Side-chain swaps in a nanobody against a Caldisericota protein

The target is the copper amine oxidase-like N-terminal domain-containing protein from Caldisericota.

Target sequence: MLVNDKFIDTDAAPVIINSRTLVPIRFISEALGANVQWFDKDKKVLIRLKNTEVSLFIENPKAYVDGKEVTIDPQNSKVVPIIIGGRTFVPIRFISEAFGANVQWDPFLRQVTITLEG

Starting nanobody, numbered sequentially along the chain: EVKLVESGGGLVQPGGSLRLSCAASGSISNFIAMGWYRQTPGKQRDLVADILNTGSPYYGDSVKGRFTISRDNTKNTVYLQMNSLKPEDTAVYYCYGFTSDGRRYWGQGTQVTVSS

Computed backbone of the complex, before any changes:
């Protein structure tokens, strides 16, 4: 998997759930250099990168970007952060868009490429 | 209708081995994860292991190195090889599946008892 035009060596692949790509949260911290925190009591994932803060809640289609409530995928309310076994998965397109990144999907290589601009 | 059926549980002495199997009936080409949880009296199900459709396994700390998970996507079956069993592994083991439409499925459970 390629993020910021570099290959990330991880043992957890992206998954497609409800027609959207989700990635493990470890991938977000390693690939984007984001600070990722988990709050078990609230089932909350907090992601900080530069001057932007995103809060996601497991199985909730709503999120917060710098304190403002937004819908993760306005065209598909089934797209939510989710725990599968021992892994937490988050919607990569929403995360990338919230931090101003470009997201590309290659269906033949099954690769997601994320490029941070600016 | 998707249904998960476990087999392979039983009574075994400490240090012994068991192999659990879980077969899915129905069309299940959309299982992105299959795995195993276990539950002792007191009602919390704990993750034992799971495996993604890409073959990537995950193990709970208490079983890492002793248990091996595998899946056969052509038979829609997940296996758990349990070696070096300890009394604390005694539990009901539940098969688990997660489909690409976001649905979770549970088996009915199989008892594993590790005792002298």
């Amino acid at each position: 998997m390629l993020v910021n035009d570099k290959f990330i060596d991880t043992d957890a692949a992206p998954v497609i759930i409800n027609s959207r790509t989700l990635v493990p949260i470890r991938f977000i911290s390693e690939a984007l250099g984001a600070n990722v925190q988990w709050f078990d009591k609230d089932k909350k994932v907090l992601i900080r990168l530069k001057n932007t803060e995103v809060s996601l809640f497991i199985e909730n289609p709503k999120a917060y970007v710098d304190g403002k409530e937004v819908t993760i995928d306005p065209q598909n309310s089934k797209v939510v952060p989710i725990i599968i076994g021992g892994r937490t998965f988050v919607p990569i397109r929403f995360i990338s868009e919230a931090f101003g990144a470009n997201v590309q999907w290659d269906p033949f290589l099954r690769q997601v490429t994320i490029t941070l601009e600016g | 209708e998707v249904k998960l059926v476990e087999s392979g549980g039983g009574l075994v002495q400490p240090g012994g081995s068991l192999r659990l199997s879980c077969a899915a009936s129905g069309s299940i080409s959309n299982f992105i994860a299959m795995g195993w949880y276990r539950q002792t009296p007191g009602k919390q199900r704990d993750l034992v292991a799971d495996i993604l459709n890409t073959g990537s396994p995950y193990y709970g700390d208490s079983v890492k190195g002793r248990f091996t998970i595998s899946r056969d996507n052509t038979k829609n079956t997940v296996y758990l090889q349990m070696n070096s069993l300890k009394p604390e592994d005694t539990a009901v083991y539940y098969c688990y599946g997660f489909t690409s439409d976001g649905r979770r499925y549970w088996g009915q459970g199989t008892q594993v008892t590790v005792s002298s």

All structures and outcomes here are computed predictions, not measurements, and real binding may differ.

1. Q: In the binder, I32 of CDR1 rests against target V15 and I17, and Y58 of CDR2 against target G86. Is the I32->A/Y58->D variant predicted to hold the target as well as the starting design does? A: Yes, about as well. A32 only grazes target I17, while D58 meets target R87 and binder L52 reaches target V15, perhaps offsetting the loss. The starting design remains the running best.

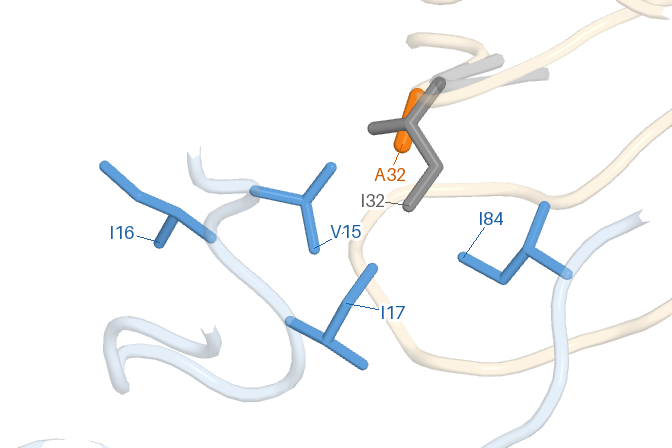
I32->A beside target V15, I16, I17 and I84, with the old side chain gray, the new one orange and target residues blue. These views use one predicted model apiece and draw its polar contacts as dashes; the text counts only contacts that most of the models share.

2. Q: Binder A33 brushes target I84, and binder S56 hydrogen-bonds to target R87 and the D11 backbone. With A33->V/S56->A, is predicted binding tightened or loosened? A: Seemingly neither. V33 settles against target I84, and A56 lies against target T10 and D11, keeping only its backbone bond to R87. Added packing may balance the lost hydroxyl. Neither swap is kept.

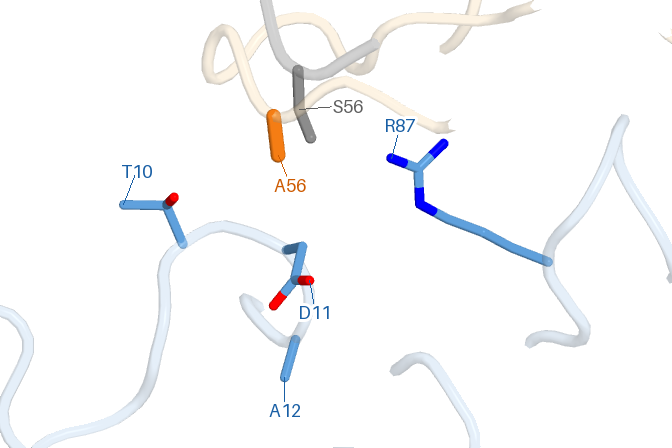
S56->A with target T10, D11, A12 and R87.

3. Q: In the binder's CDR3, F98 sits on target I17, I82 and I84, and S100 bonds backbone to backbone with target N18. Is F98->Y/S100->E predicted to strengthen or weaken binding? A: Neither; it stays about the same, and the running best stands. Y98 covers the same isoleucines and E100 keeps the bond, probably because the ring survives and a backbone bond needs no particular side chain.

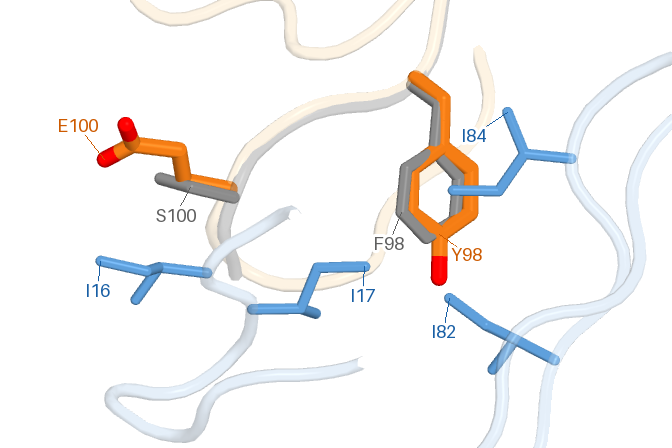
F98->Y/S100->E with target I16, I17, I82 and I84.

4. Q: The backbone of binder P57 bonds to target R87, binder Y58 touches target G86, and binder R104 makes a salt bridge with target E59 and a hydrogen bond to the I83 backbone. How does P57->A/Y58->H/R104->Q affect recognition of the target? A: Predicted recognition suffers. The variant cannot be placed reliably, so its contacts are unknown. Losing the arginine's charge is one possible cause.

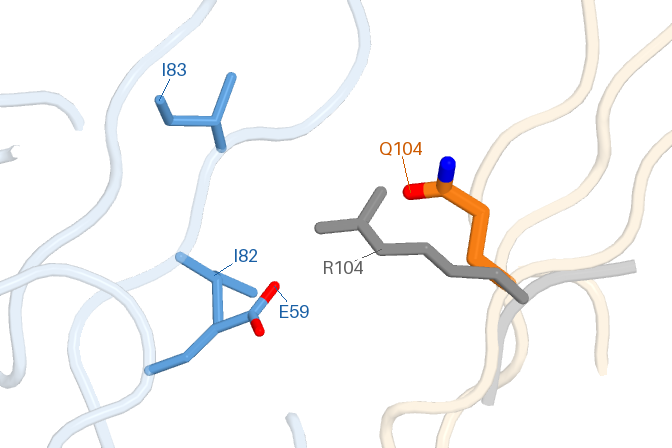
R104->Q with target E59, I82 and I83.

5. Q: Binder F98 covers target I17, I82 and I84, while binder D101 just reaches target N18. Is F98->Y/D101->Y expected to hold on as well as the running best? A: No, far less well, and no dependable bound structure emerges. Y98 is tolerated in trial 3, so suspicion falls on Y101 or the pairing, though the aspartate's faint contact does not explain such a drop.

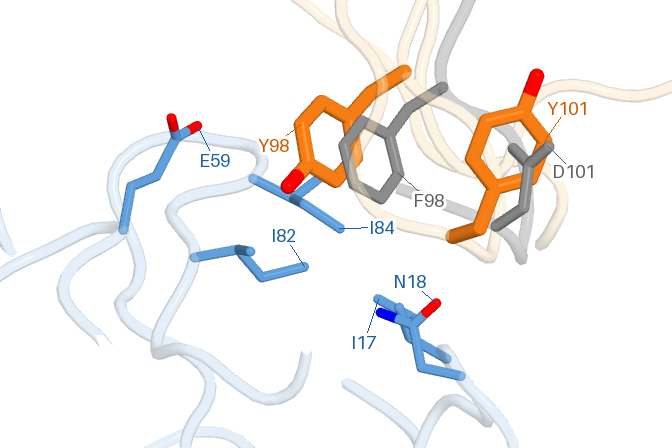
F98->Y/D101->Y with target I17, N18, E59, I82 and I84.

6. Q: Binder P57 bonds to target R87, binder D101 skims target N18, and binder R104 engages target E59 and I83. Does P57->T/D101->G/R104->E tighten or loosen modelled binding? A: It loosens it greatly, by the look of it. The binder's placement becomes uncertain. A glutamate facing target E59 could turn attraction into repulsion, but the other swaps may contribute.

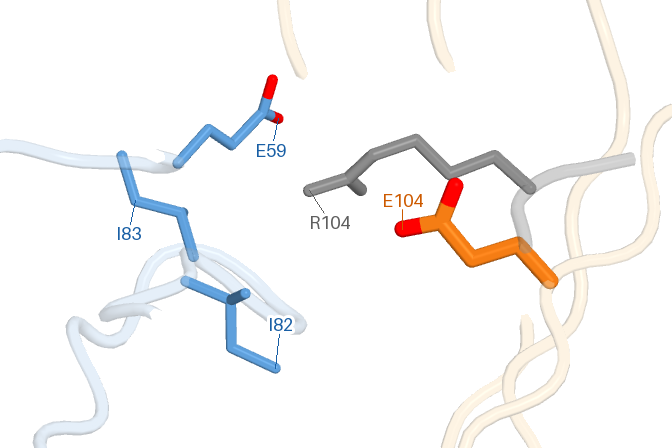
R104->E with target E59, I82 and I83.

7. Q: Binder D50 forms a salt bridge with target R87, binder S56 bonds to target D11 and R87, and binder S100 to target N18. Is D50->L/S56->I/S100->Q predicted to strengthen or weaken binding? A: To weaken it sharply, leaving no trustworthy model of the complex. Plausibly, leucine and isoleucine put hydrocarbon where the charge of target R87 needs polar partners.

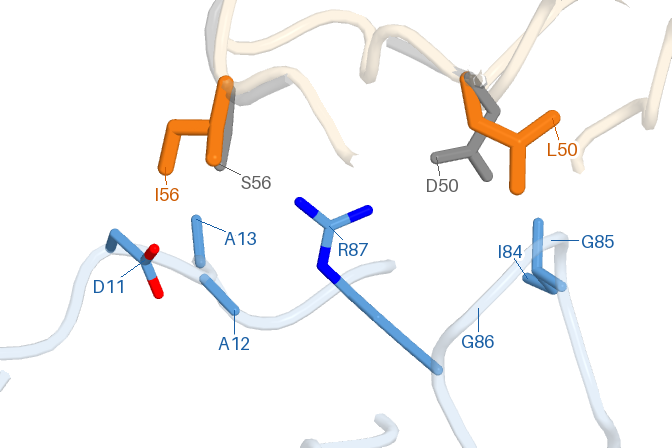
D50->L/S56->I, overlaid on the earlier design's pose, with target D11, A12, A13 and I84 through R87.

8. Q: Binder I32 touches target V15 and I17, while binder L52 and Y58 touch target R87 and G86 respectively. What does I32->V/L52->I/Y58->R do to recognition? A: It declines in the prediction. V32 keeps its contacts, I52 moves onto target I84 and F89, and R58 bonds to the target G85 backbone. However, R58 also brings positive charge near target R87, and binder D50 loses its salt bridge, which may outweigh those gains.

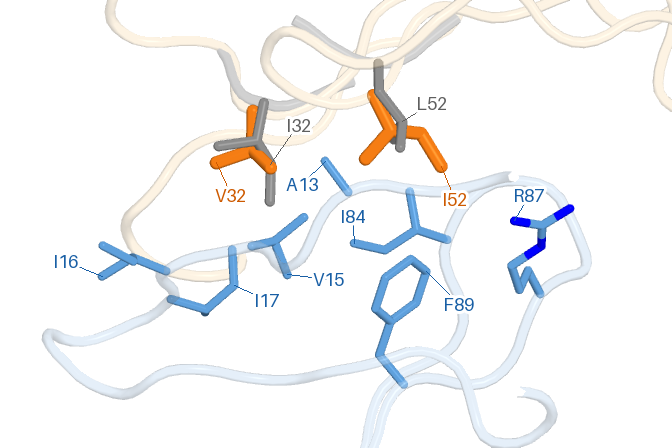
I32->V/L52->I with target A13, V15, I16, I17, I84, R87 and F89.

9. Q: Binder I32 lies on target V15 and I17, binder F98 on target I17, I82 and I84, and binder S100 pairs backbones with target N18. Is I32->A/F98->L/S100->N predicted to hold on as well as before? A: Yes, and far better. A32 touches target I17, L98 touches target I17 and I84, and N100 keeps the backbone bond. Binder Y37, N53 and T54 gain hydrogen bonds to the target backbone at G85, I16 and P14 respectively, while binder L52 and S56 release target R87. Smaller side chains may let the binder settle differently, though no single swap can be credited. All three enter the running best.

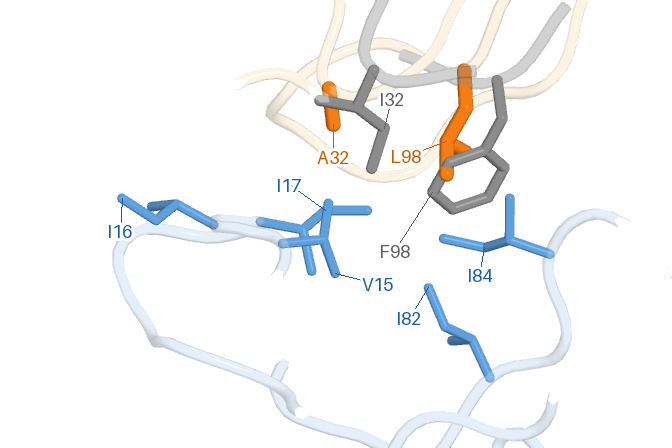
I32->A/F98->L with target V15, I16, I17, I82 and I84.

10. Q: Binder S56 now only grazes target A13, and binder Y58 leans on target R87. With S56->G/Y58->D, is computed binding tighter or looser? A: Looser, it appears. G56 bonds through its backbone to target R87, and D58 adds a salt bridge there. But binder N53 loses its bond to target I16, and binder T54 comes away from target P14 and I16, which seems a poor trade.

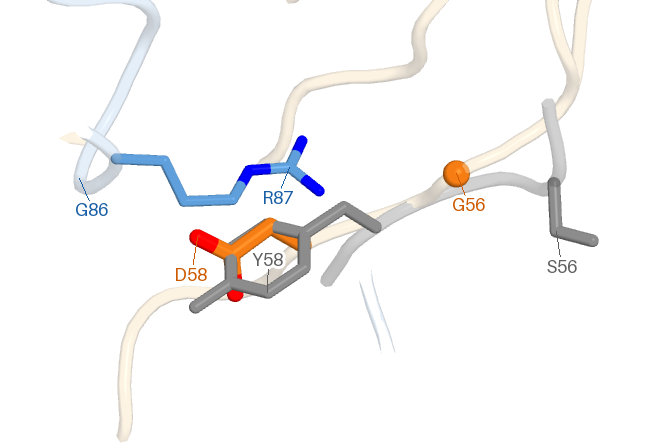
S56->G/Y58->D with target G86 and R87.

11. Q: Binder T54 nestles against target P14 and I16 and hydrogen-bonds to target P14 and R110, while binder Y58 rests on target R87. How does recognition respond to T54->S/Y58->R? A: It is predicted to suffer badly, with no reliable binding arrangement. Serine lacks threonine's methyl group for packing, and arginine may repel target R87; either could matter.

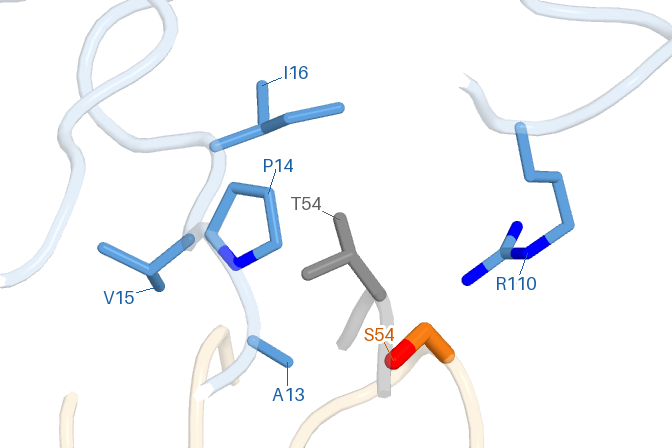
T54->S, overlaid on the earlier design's pose, with target A13 through I16 and R110.

12. Q: Binder N53 hydrogen-bonds to target I16 and R110, binder T99 brushes target I17, and binder R104 bonds to the target I83 backbone. Is N53->R/T99->G/R104->Q expected to keep its grip? A: No, it holds on far less well. R53 finds no lasting partner, G99 still brushes target I17, and Q104 hardly reaches target E59. The binder shifts, and its A32, Y37 and L52 lose contacts, suggesting that the original bonds help position it.

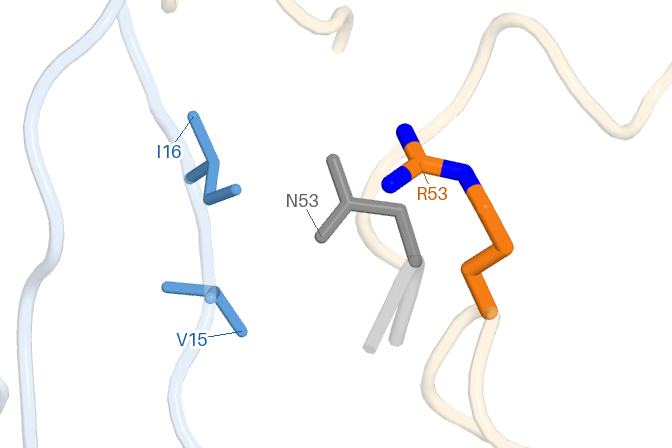
N53->R with target V15 and I16.

13. Q: Binder S56 lightly touches target A13, and binder P57 has no consistent contact. Does S56->G/P57->A tighten or loosen predicted binding? A: It tightens it, by the look of it. Contacts at both positions are unchanged, so they do not explain the gain. Perhaps a more flexible backbone lets CDR2 sit with less strain. Both swaps join the running best.

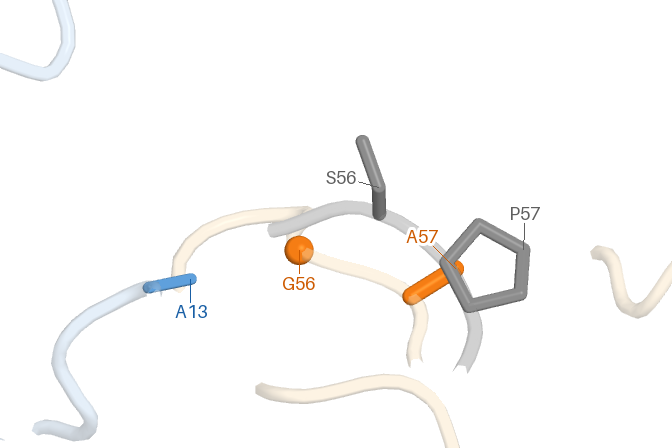
S56->G/P57->A with target A13.

14. Q: Binder N53 lies against target I16 and bonds to its backbone, and binder R104 bonds to the backbone of target I83. Is N53->Y/R104->L predicted to strengthen or weaken binding? A: To weaken it greatly. Y53 turns to target R110, L104 makes no stable contact, and binder T54 and L52 lose target P14 and F89 respectively. The missing bonds to the target backbone are a likely cause.

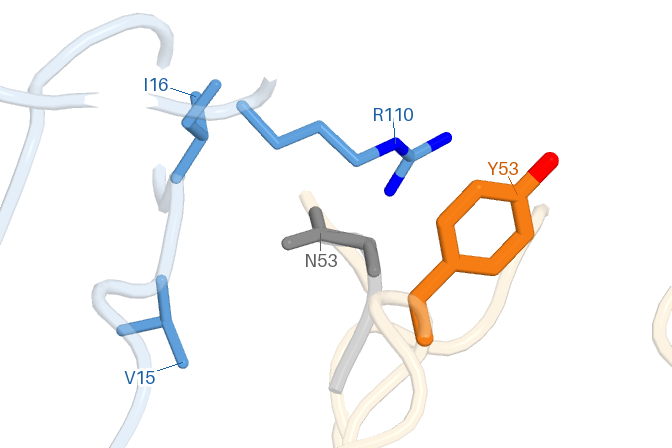
N53->Y with target V15, I16 and R110.

15. Q: Binder D50 pairs its charge with target R87, binder Y58 lies against that arginine, and binder N100 bonds to target N18. What is the effect of D50->Y/Y58->W/N100->L on recognition? A: Modelled recognition falls steeply. W58 and L100 preserve the old contacts, while Y50 trades the salt bridge for packing against target I84 and G85. That points toward position 50, as trial 7 might, although neither trial isolates it.

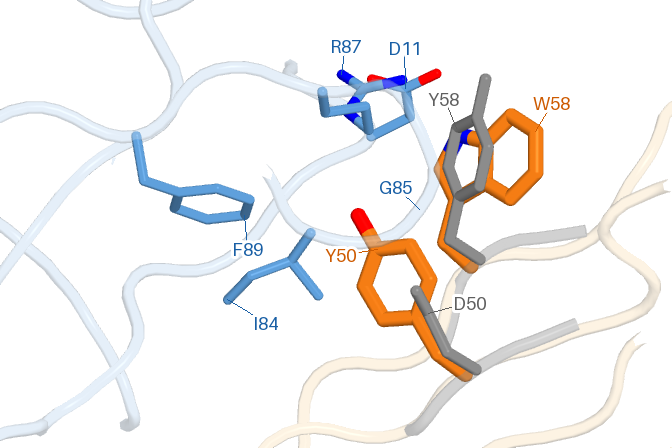
D50->Y/Y58->W with target D11, I84, G85, R87 and F89.

16. Q: Binder Y96 has no regular partner on the target, and binder D101 skims target N18. Is Y96->Q/D101->E predicted to hold on as well as the running best? A: Yes, about as well. Q96 stays out of contact, and E101 keeps the charge and the light touch, so the interface probably changes little. Neither swap is carried forward.

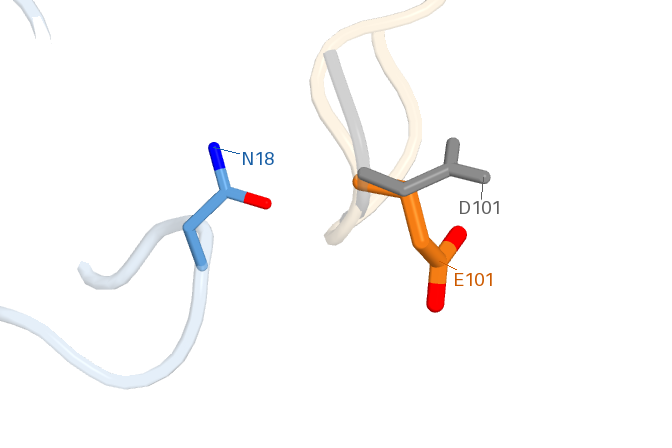
D101->E with target N18.

17. Q: Binder T54 fits against target P14, V15, I16 and W105, bonding to target P14 and R110; binder G55 and G56 graze target R110 and A13 respectively. With T54->G/G55->A/G56->A, does expected binding tighten or loosen? A: It seems to loosen. G54 and A55 make no sustained contact, A56 still grazes target A13, and binder N53 lets go of target I16. Removing the threonine side chain probably unseats the loop, though the alanines may also reshape it.

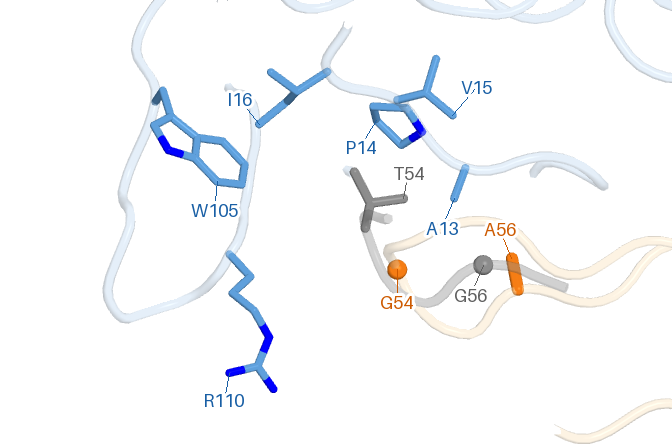
T54->G/G56->A with target A13 through I16, W105 and R110.

18. Q: Binder L98 sits on target I17 and I84, binder T99 brushes target I17, and binder R104 bonds to target I83. Is L98->F/T99->L/R104->E predicted to bind more strongly or more weakly? A: Much more weakly. F98 adds target I82, and binder Y58 reaches target D11 and A13, but L99 is out of contact and E104 only skims target I83. Binder N100 also loses its bond to target N18, so extra packing apparently cannot replace CDR3's hydrogen bonds.

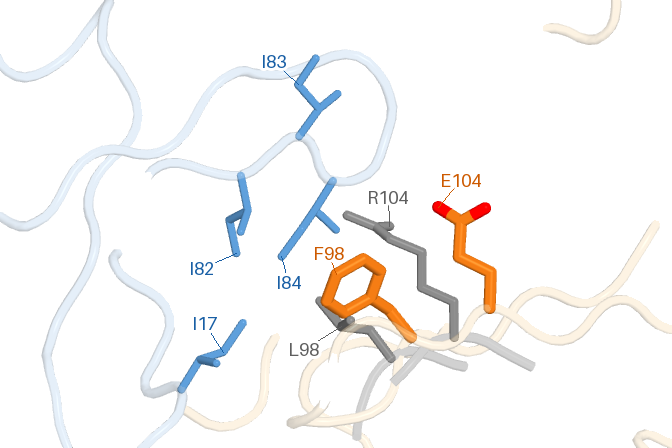
L98->F/R104->E with target I17, I82, I83 and I84.

19. Q: Binder G55 just reaches target R110, and binder Y96 has no persistent contact. How does G55->D/Y96->F change recognition? A: Predicted recognition looks essentially the same. D55 forms a salt bridge with target R110, F96 stays out of contact, and binder T54 loses target V15. The bridge may merely repay that loss and the cost of stripping water from the charges. Neither swap is kept.

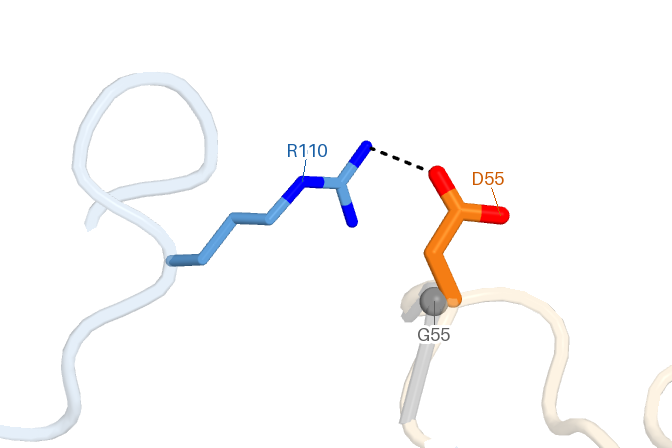
G55->D with target R110.

The best design overall comes from trial 13 and carries I32->A/S56->G/P57->A/F98->L/S100->N. It is predicted to bind far better than the start, with a confidently modelled interface.

Final sequence: EVKLVESGGGLVQPGGSLRLSCAASGSISNFAAMGWYRQTPGKQRDLVADILNTGGAYYGDSVKGRFTISRDNTKNTVYLQMNSLKPEDTAVYYCYGLTNDGRRYWGQGTQVTVSS

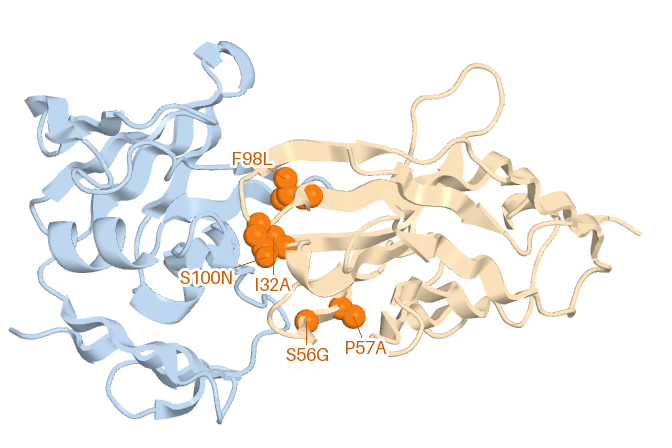
The final complex, with the target pale blue, the binder pale orange and side chains that differ from the start as orange spheres.

What does this target want from a binder? The predictions favor modest nonpolar side chains over its hydrophobic strands: binder A32 and L98 on target I17, with L98 also on target I84, and binder L52 on target A13, V15 and F89. They also favor hydrogen bonds to the target backbone, from the compact polar binder residues N53 and T54 to target I16 and P14, from the binder backbone at 100 to target N18, and from the long binder R104 to target I83. Target R87 is best served by an acid at binder position 50 and tyrosine at 58, with framework L47 resting on nearby target G85. Glycine and alanine at binder 56 and 57 are favored as a pair.

The predictions argue against hydrophobic replacements at binder 50, bulky residues at 53, trimming T54, positive charge at 58 and giving up R104, although each warning rests on swaps made in combination. An added salt bridge does not reliably improve predicted binding, especially when existing contacts are lost along the way.